# Fitting a nanobody to an ACT domain-containing protein

The target is an ACT domain-containing protein from Bacillota.

Target sequence: MLVNQIAVFLENRKGRICEFSRVLKEADVNIQAMSIADTMEYGILRAITDNNEKAIKVLKENGFNVASTDLVGFKVDDKPGEMYKVLQILDEHKINIAYLYSFARAGAAKSVILLKVDDNDETMKILKASGINLIDDNVL

Starting nanobody, numbered sequentially along the chain: EVQLVESGGGQVETGGSLRLSCQASGSNFGDLIVAWFRQRPGKEREFVATINIATGGTTYGSSVKGRFTISRDNAKSTVYLQMNSLKPEDTAVYYCYAGNDVSYSWGQGTQVTVSS

Predicted starting complex, target first:
Amino acid sequence: MLVNQIAVFLENRKGRICEFSRVLKEADVNIQAMSIADTMEYGILRAITDNNEKAIKVLKENGFNVASTDLVGFKVDDKPGEMYKVLQILDEHKINIAYLYSFARAGAAKSVILLKVDDNDETMKILKASGINLIDDNVL
Amino acid sequence: EVQLVESGGGQVETGGSLRLSCQASGSNFGDLIVAWFRQRPGKEREFVATINIATGGTTYGSSVKGRFTISRDNAKSTVYLQMNSLKPEDTAVYYCYAGNDVSYSWGQGTQVTVSS
């Protein structure tokens, strides 16, 4: 019940994001979600793909520093305050969130939330007990 | 959070060599990407070299390729930058960077001065 993410470490060289996209395109790997974080000197490109195993292989062959990470994922109704309700539950249980990102497809009634936390199992238990619908790679 | 301590800087003559060390403490050394950056006088911080601790894979900046070698010693949680054939243009403060998907840290920097 986890969402696997790849992380690509970029030394902030020009054209590296375009090269990343080209490598995945040539390998027939679809990027389902993507986010870039951090400084102008060194960045982290986080991505969810339809085939992370293949993505990691081809990215490494093309000189990228790549890692993978499991995230806790859930959906919330796309209404004011729905994300706050979930984040409040996690805060009450002292869950540290290292980062999150969210996205919604056009016309979707729900937003997808992805969290990086210290303890995935504990966080999943808390969310399940609170009636939150967890997701995995297949629900994206 | 990983803590980084650089060492090995100093003054050296043109053509000489230095070895910089970056010792990491904290959990998960094996999951780190470790890099060296440098800031030359009057310039922005620039990429020097990186190593993926898990795989041993390395990448170098064009200005140092062939002269500098980045390496690791997992038992000591340490990354090295061997700098050979040093030039006055290599004079800079050298910074260690380490990170994983969750967090990153910079060292305080170590001065390298290459004299004519």
């Amino acid at each position: 019940m986890l969402v696997n993410q790849i992380a690509v470490f970029l030394e902030n060289r020009k054209g590296r994001i375009c090269e990343f996209s080209r490598v995945l395109k040539e390998a027939d790997v679809n990027i389902q979600a993507m986010s870039i974080a951090d400084t102008m000197e060194y960045g982290i490109l986080r991505a969810i793909t339809d085939n992370n195993e293949k993505a990691i292989k081809v990215l490494k062959e093309n000189g990228f520093n790549v890692a993978s990470t499991d995230l806790v994922g859930f959906k919330v109704d796309d209404k004011p305050g729905e994300m706050y309700k979930v984040l409040q539950i996690l805060d009450e249980h002292k869950i540290n969130i290292a980062y999150l990102y969210s996205f919604a497809r056009a016309g979707a009634a729900k937003s997808v939330i992805l969290l990086k936390v210290d303890d995935n199992d504990e966080t999943m238990k808390i969310l399940k007990a609170s009636g939150i619908n967890l997701i995995d790679d297949n629900v994206l | 959070e990983v803590q980084l301590v650089e060492s090995g800087g100093g003054q050296v003559e043109t053509g000489g060599s230095l070895r910089l060390s970056c010792q990491a403490s904290g959990s998960n050394f094996g999951d780190l990407i470790v890099a060296w950056f440098r800031q030359r006088p009057g310039k922005e911080r620039e990429f020097v070299a990186t190593i993926n601790i898990a795989t041993g894979g390395t990448t170098y900046g064009s200005s140092v390729k062939g002269r500098f070698t980045i390496s690791r010693d997992n038992a000591k949680s340490t990354v090295y930058l061997q700098m050979n054939s040093l030039k006055p243009e290599d004079t800079a403060v050298y910074y260690c960077y380490a990170g994983n998907d969750v967090s990153y840290s910079w060292g305080q920097g170590t001065q390298v001065t290459v004299s004519s």

All the structures and outcomes we discuss are computational predictions, and none has been measured in the lab.

## 1. I33M

We begin in the binder's CDR1 with I33M, and the modelled interface deteriorates. Ile33 rests against target Phe9, Tyr42 and Asn65, whereas the methionine version has no reliable predicted placement. A flexible chain may support this patch less well than a branched one, so the starting design remains our current lead.

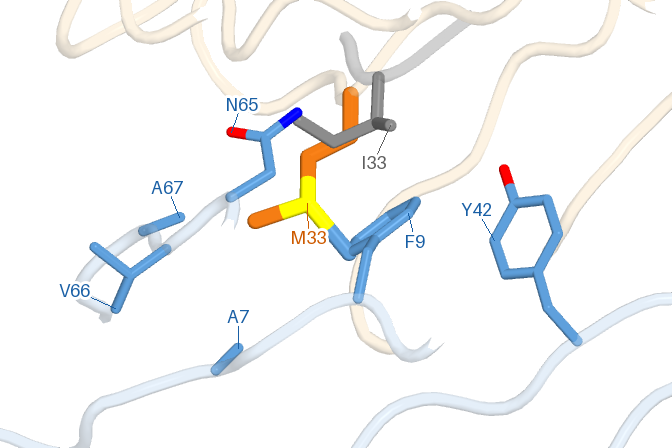
I33M beside target Phe9, Tyr42 and Asn65, with the old side chain gray, the new one orange and target residues blue. Only one of the repeated predictions is pictured each time, with dashes for its possible hydrogen bonds; the text follows the consensus of the predictions, so the two can differ.

## 2. N100I

In CDR3, N100I ranks worse. Asn100 only grazes target Phe9 and Ile44, and although both are hydrophobic, isoleucine leaves the arrangement of the complex uncertain. The contacts do not tell us why.

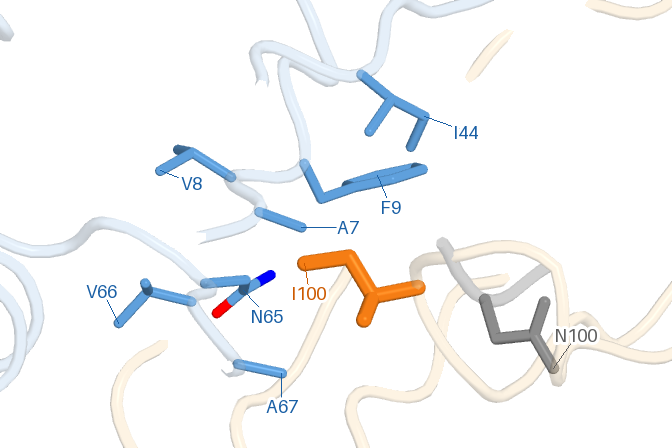
N100I near target Phe9 and Ile44.

## 3. D101Q

Next door, D101Q is computed to be unfavorable. Asp101 hydrogen bonds to target Gln5, Thr69 and Tyr99, and engages target Arg46 through a salt bridge and a backbone hydrogen bond. Glutamine gives no dependable binding geometry. It can still hydrogen bond, so the missing charge or the extra length is the likely problem.

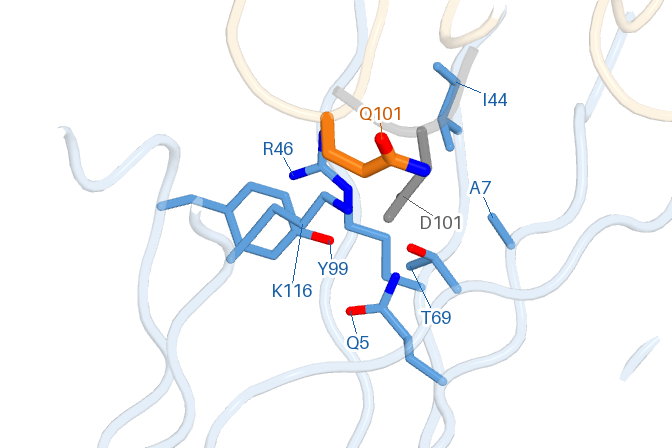
D101Q among target Gln5, Arg46, Thr69 and Tyr99.

## 4. I33F

Back in CDR1, we try I33F, and the modelled interface improves. The ring keeps isoleucine's contacts with target Phe9 and Asn65, gives up Tyr42, and reaches Ala7, Ile44 and Val66. A broad, flat side chain seems to cover this largely nonpolar strand surface better.

The neighbors adjust too. Binder Phe37 and Phe47 now meet target Phe9, and binder Thr50 meets target Asn65. In exchange, Phe37 leaves target Glu41, and binder Asp101 loses its hydrogen bond to target Thr69. We carry I33F forward in the current lead.

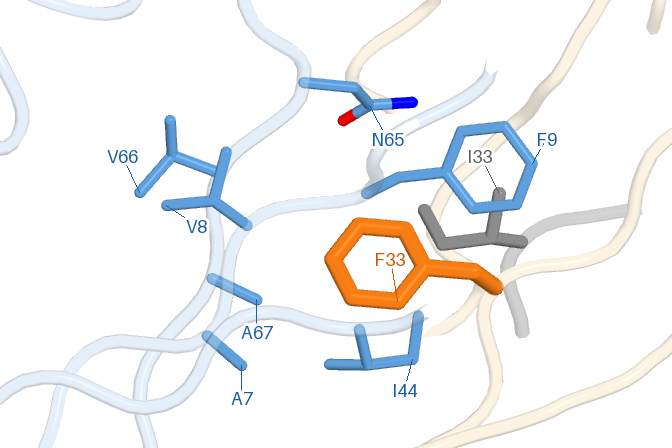
I33F with target Ala7, Phe9, Ile44, Asn65 and Val66.

## 5. F33Y

With F33Y, which adds a hydroxyl to that ring, predicted affinity is lower. Phenylalanine has a defined seat by target Ala7, Phe9 and Ile44, but the tyrosine variant cannot be placed with confidence. Burying a hydroxyl without a good hydrogen-bonding partner could be the cost.

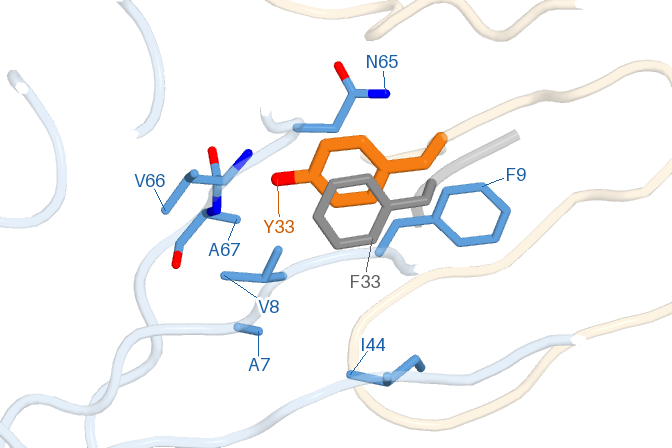
F33Y beside target Ala7, Phe9 and Ile44.

## 6. D101G

D101G removes a CDR3 side chain and ranks far worse. In the current lead, Asp101 hydrogen bonds to target Gln5 and Tyr99 and lies against Arg46. With glycine, no trustworthy complex emerges. The side-chain interactions presumably matter, and glycine may also loosen the loop.

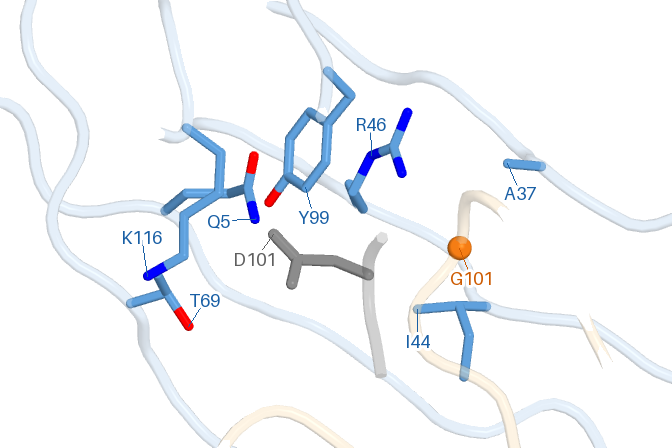
D101G with target Gln5, Arg46 and Tyr99.

## 7. F33L

When we make F33L in CDR1, the modelled interface deteriorates sharply. The phenyl ring spans target residues from Ala7 and Ile44 across to Val66, while leucine leaves the binding mode unresolved. Hydrophobicity alone appears insufficient here, and the ring's shape and reach probably count as well.

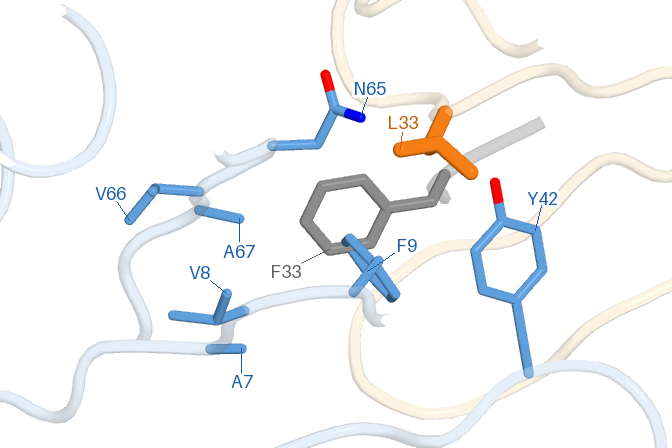
F33L near target Ala7, Phe9, Asn65 and Val66.

## 8. T59F

This step takes us to CDR2, where T59F is computed to be unfavorable. Thr59 only skims the target's Glu11 and the loop from Gly63 to Asn65. Phenylalanine settles against Glu11 and Gly63, and some contacts appear elsewhere, but binder Gly57 loses its backbone hydrogen bond to target Asn65. That loss may outweigh the added packing.

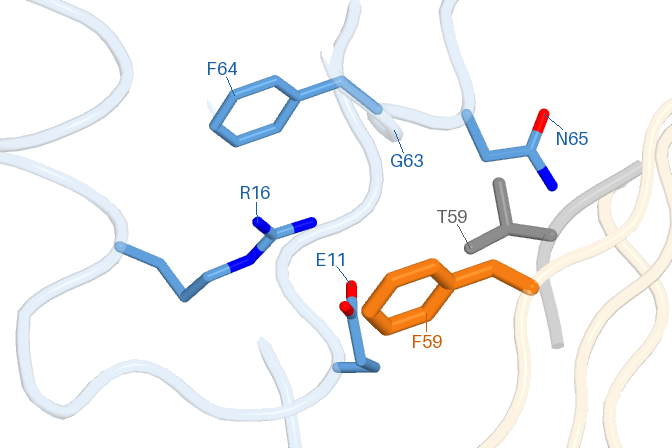
T59F beside target Glu11, Gly63 and Asn65.

## 9. T50Y

Also in CDR2, T50Y gives a much lower predicted affinity. Thr50 is tucked against target Phe9 and Asn65, and with tyrosine there the nanobody finds no convincing position. We can infer that the space suits a small side chain and has little room for a ring.

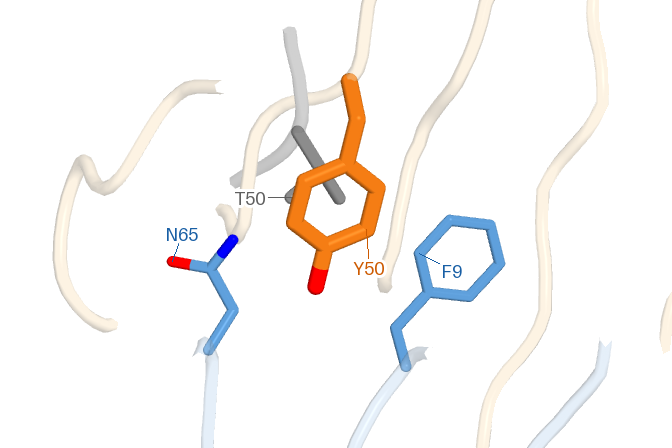
T50Y with target Phe9 and Asn65.

## 10. G99Y

G99Y puts a ring into CDR3, and the design ranks worse. Gly99 has no consistent contact with the target, whereas the new tyrosine reaches target Phe9. Meanwhile, binder Phe33 loses target Ala7 and Ile44, and binder Thr50 loses target Asn65. The added bulk seems to win its own contact by disturbing more useful ones.

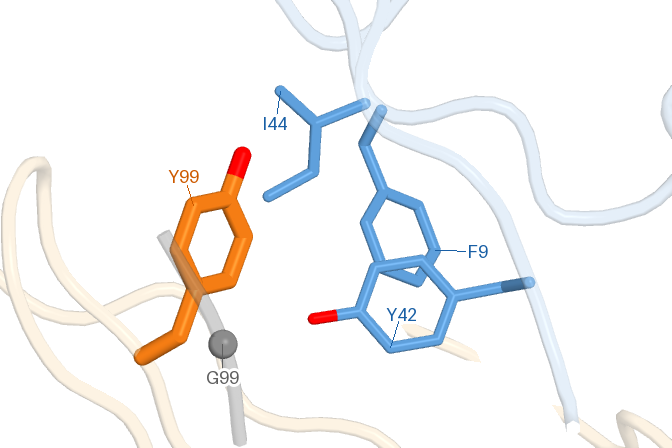
G99Y near target Phe9, Tyr42 and Ile44.

## 11. N100M

One residue along, we try N100M, and predicted affinity is lower. Asn100 makes only glancing contact with target Ile44, and the methionine complex is too uncertain to interpret. Both hydrophobic replacements here have fared poorly, for reasons the contacts leave open.

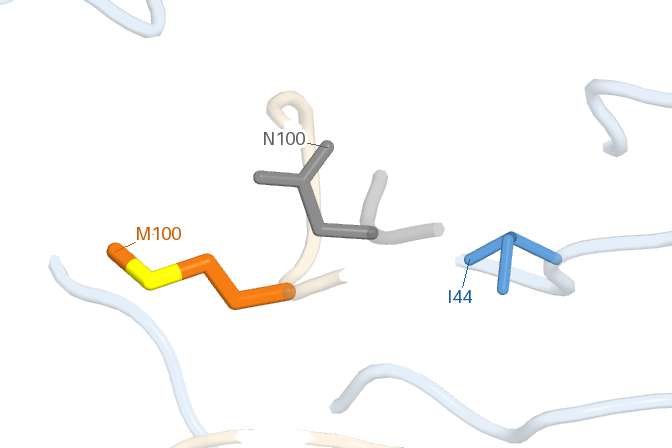
N100M beside target Ile44.

## 12. T50R

Returning to CDR2, T50R is computed to be strongly unfavorable. Threonine's fit against target Phe9 and Asn65 gives way to a poorly defined complex. Arginine and tyrosine differ in chemistry but are both large, which points to crowding, and burying a charge could add to the penalty.

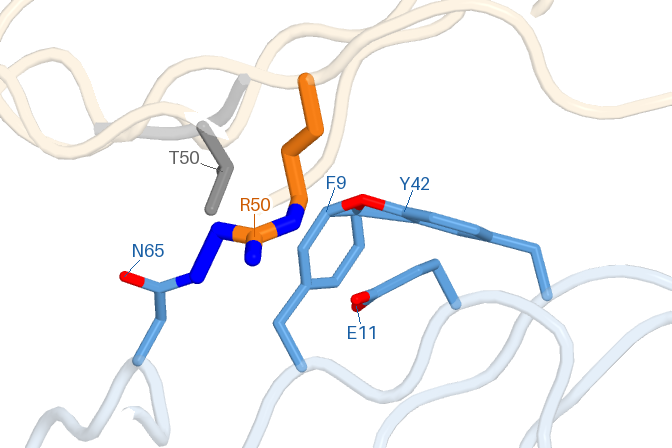
T50R among target Phe9, Glu11, Tyr42 and Asn65.

## 13. D101Y

With D101Y in CDR3, the modelled interface deteriorates severely. Aspartate sits in a polar network with target Gln5, Arg46 and Tyr99, and tyrosine yields no credible alternative arrangement. Taken with glutamine and glycine, this suggests that the site needs a short, negatively charged side chain.

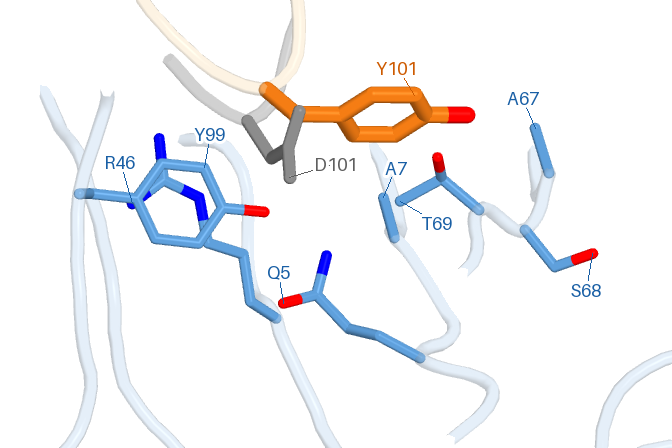
D101Y with target Gln5, Arg46 and Tyr99.

## 14. Y97K

At the base of CDR3, Y97K ranks far worse. Tyr97 leans on target Phe9 and hydrogen bonds to target Asp38. Lysine could in principle pair with that aspartate, yet its complex is not reliably predicted. Losing the aromatic surface next to Phe9 is one plausible cause.

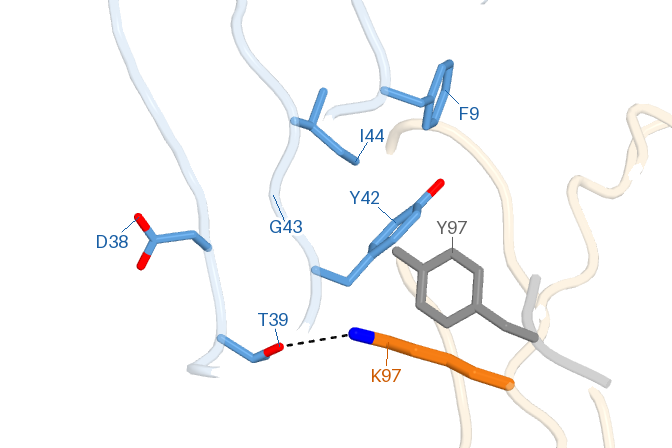
Y97K near target Phe9, Asp38 and Tyr42.

## 15. V102A

V102A trims a CDR3 side chain, and predicted affinity is lower. Valine touches target Ala98, Tyr99 and Lys116, while alanine reaches only Tyr99. Despite some gains elsewhere, binder Phe37 loses target Phe9, and binder Thr50 and Gly57 lose interactions with target Asn65. Valine's branches may help hold the whole nanobody in position. The current lead still carries only I33F.

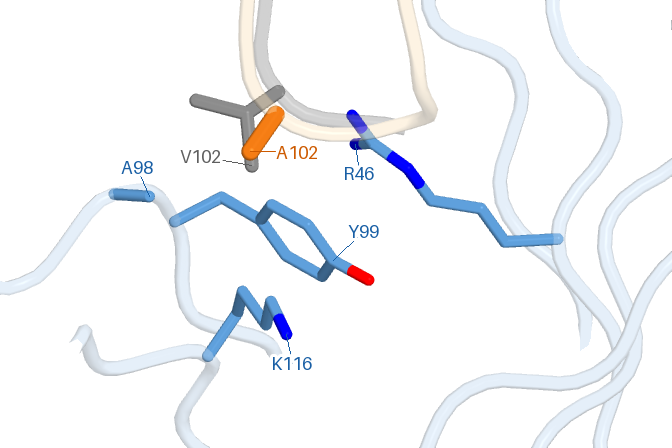
V102A beside target Ala98, Tyr99 and Lys116.

## 16. T55D

In CDR2, we make T55D, and the modelled interface improves greatly. Thr55 merely brushes target Val66 and Ala67, but aspartate forms a salt bridge with Lys60 on a target helix.

Elsewhere, binder Asn52 gains a hydrogen bond to the backbone of target Val66, and binder Phe33 reaches target Ala67. Binder Asp101 trades its hydrogen bond to target Gln5 for a salt bridge with target Lys116. The new charge pair at position 55 probably anchors CDR2 and helps the rest settle. T55D joins I33F in the current lead.

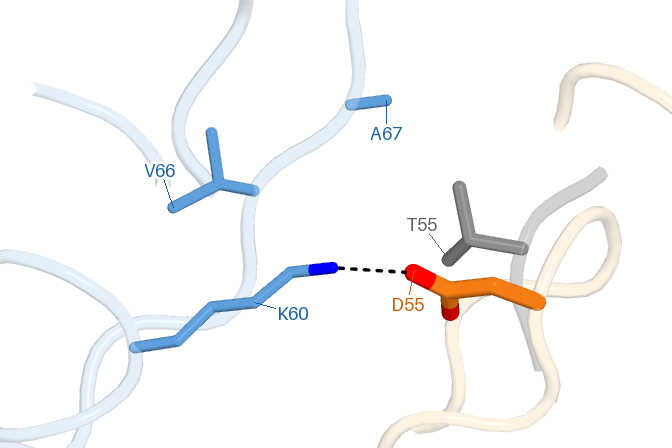
T55D with target Lys60, Val66 and Ala67.

## 17. G57F

Nearby in the same loop, G57F is computed to be favorable. Glycine offers only a backbone hydrogen bond to target Asn65. Phenylalanine preserves that bond and also lies against target Lys60 and Asn65. Lysine has a hydrocarbon stem beneath its charged tip, so it can plausibly accommodate both a ring and an acidic partner. We add G57F to the current lead.

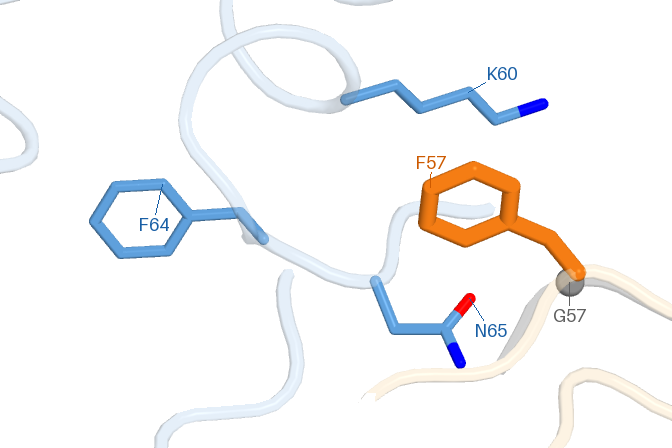
G57F beside target Lys60, Phe64 and Asn65.

## 18. F33W

F33W enlarges the CDR1 ring, and the design ranks worse. Tryptophan keeps all of phenylalanine's partners, adds target Val8 and hydrogen bonds to target Asn65. Other binder residues gain contacts with target Glu41 and Tyr42. However, binder Ala35 loses target Phe9, and binder Asp101 loses its salt bridge to target Lys116. The larger ring may shift the nanobody enough to cost more than it adds, and we keep phenylalanine.

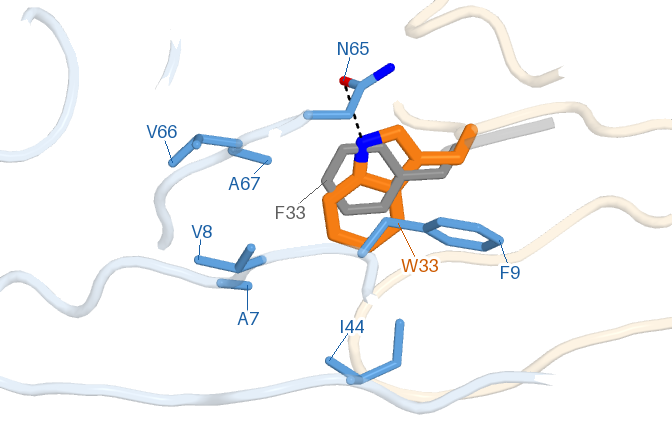
F33W among target Ala7, Val8, Phe9, Ile44 and Asn65.

## The resulting design and what the target favors

The best design carries I33F, T55D and G57F. It ranks far better than the start, and its interface is predicted with confidence.

Final nanobody: EVQLVESGGGQVETGGSLRLSCQASGSNFGDLFVAWFRQRPGKEREFVATINIADGFTTYGSSVKGRFTISRDNAKSTVYLQMNSLKPEDTAVYYCYAGNDVSYSWGQGTQVTVSS

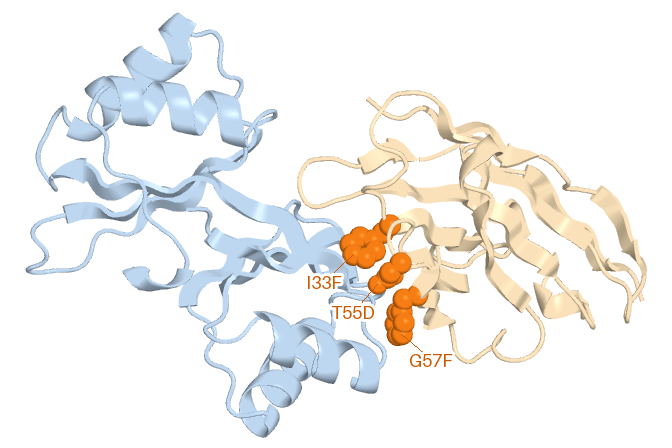
The whole final complex, with the target pale blue, the binder pale orange and the side chains from I33F, T55D and G57F as orange spheres.

So what does this target want from a binder? The predictions favor a nonpolar center around target Phe9, surrounded by binder Phe33, Ala35, Phe37, Phe47, Thr50 and Tyr97. At position 33, phenylalanine does better than the aliphatic side chains tried, and better than the more polar or larger rings. Position 50 prefers compact threonine to bulky replacements, and position 97 prefers tyrosine to lysine.

Around that center, the predictions favor short acidic side chains facing the target's basic residues: binder Asp55 at target Lys60, and binder Asp101 among target Arg46, Tyr99 and Lys116. Each has a nonpolar neighbor on the binder, Phe57 or Val102, resting on the same lysine.

The predictions argue against replacing Asp101, trimming Val102, or adding hydrophobic bulk at binder positions 59, 99 and 100. Extra contacts alone do not guarantee higher predicted affinity. They seem to help most when the packing around target Phe9 and the backbone hydrogen bond to target Asn65 stay intact.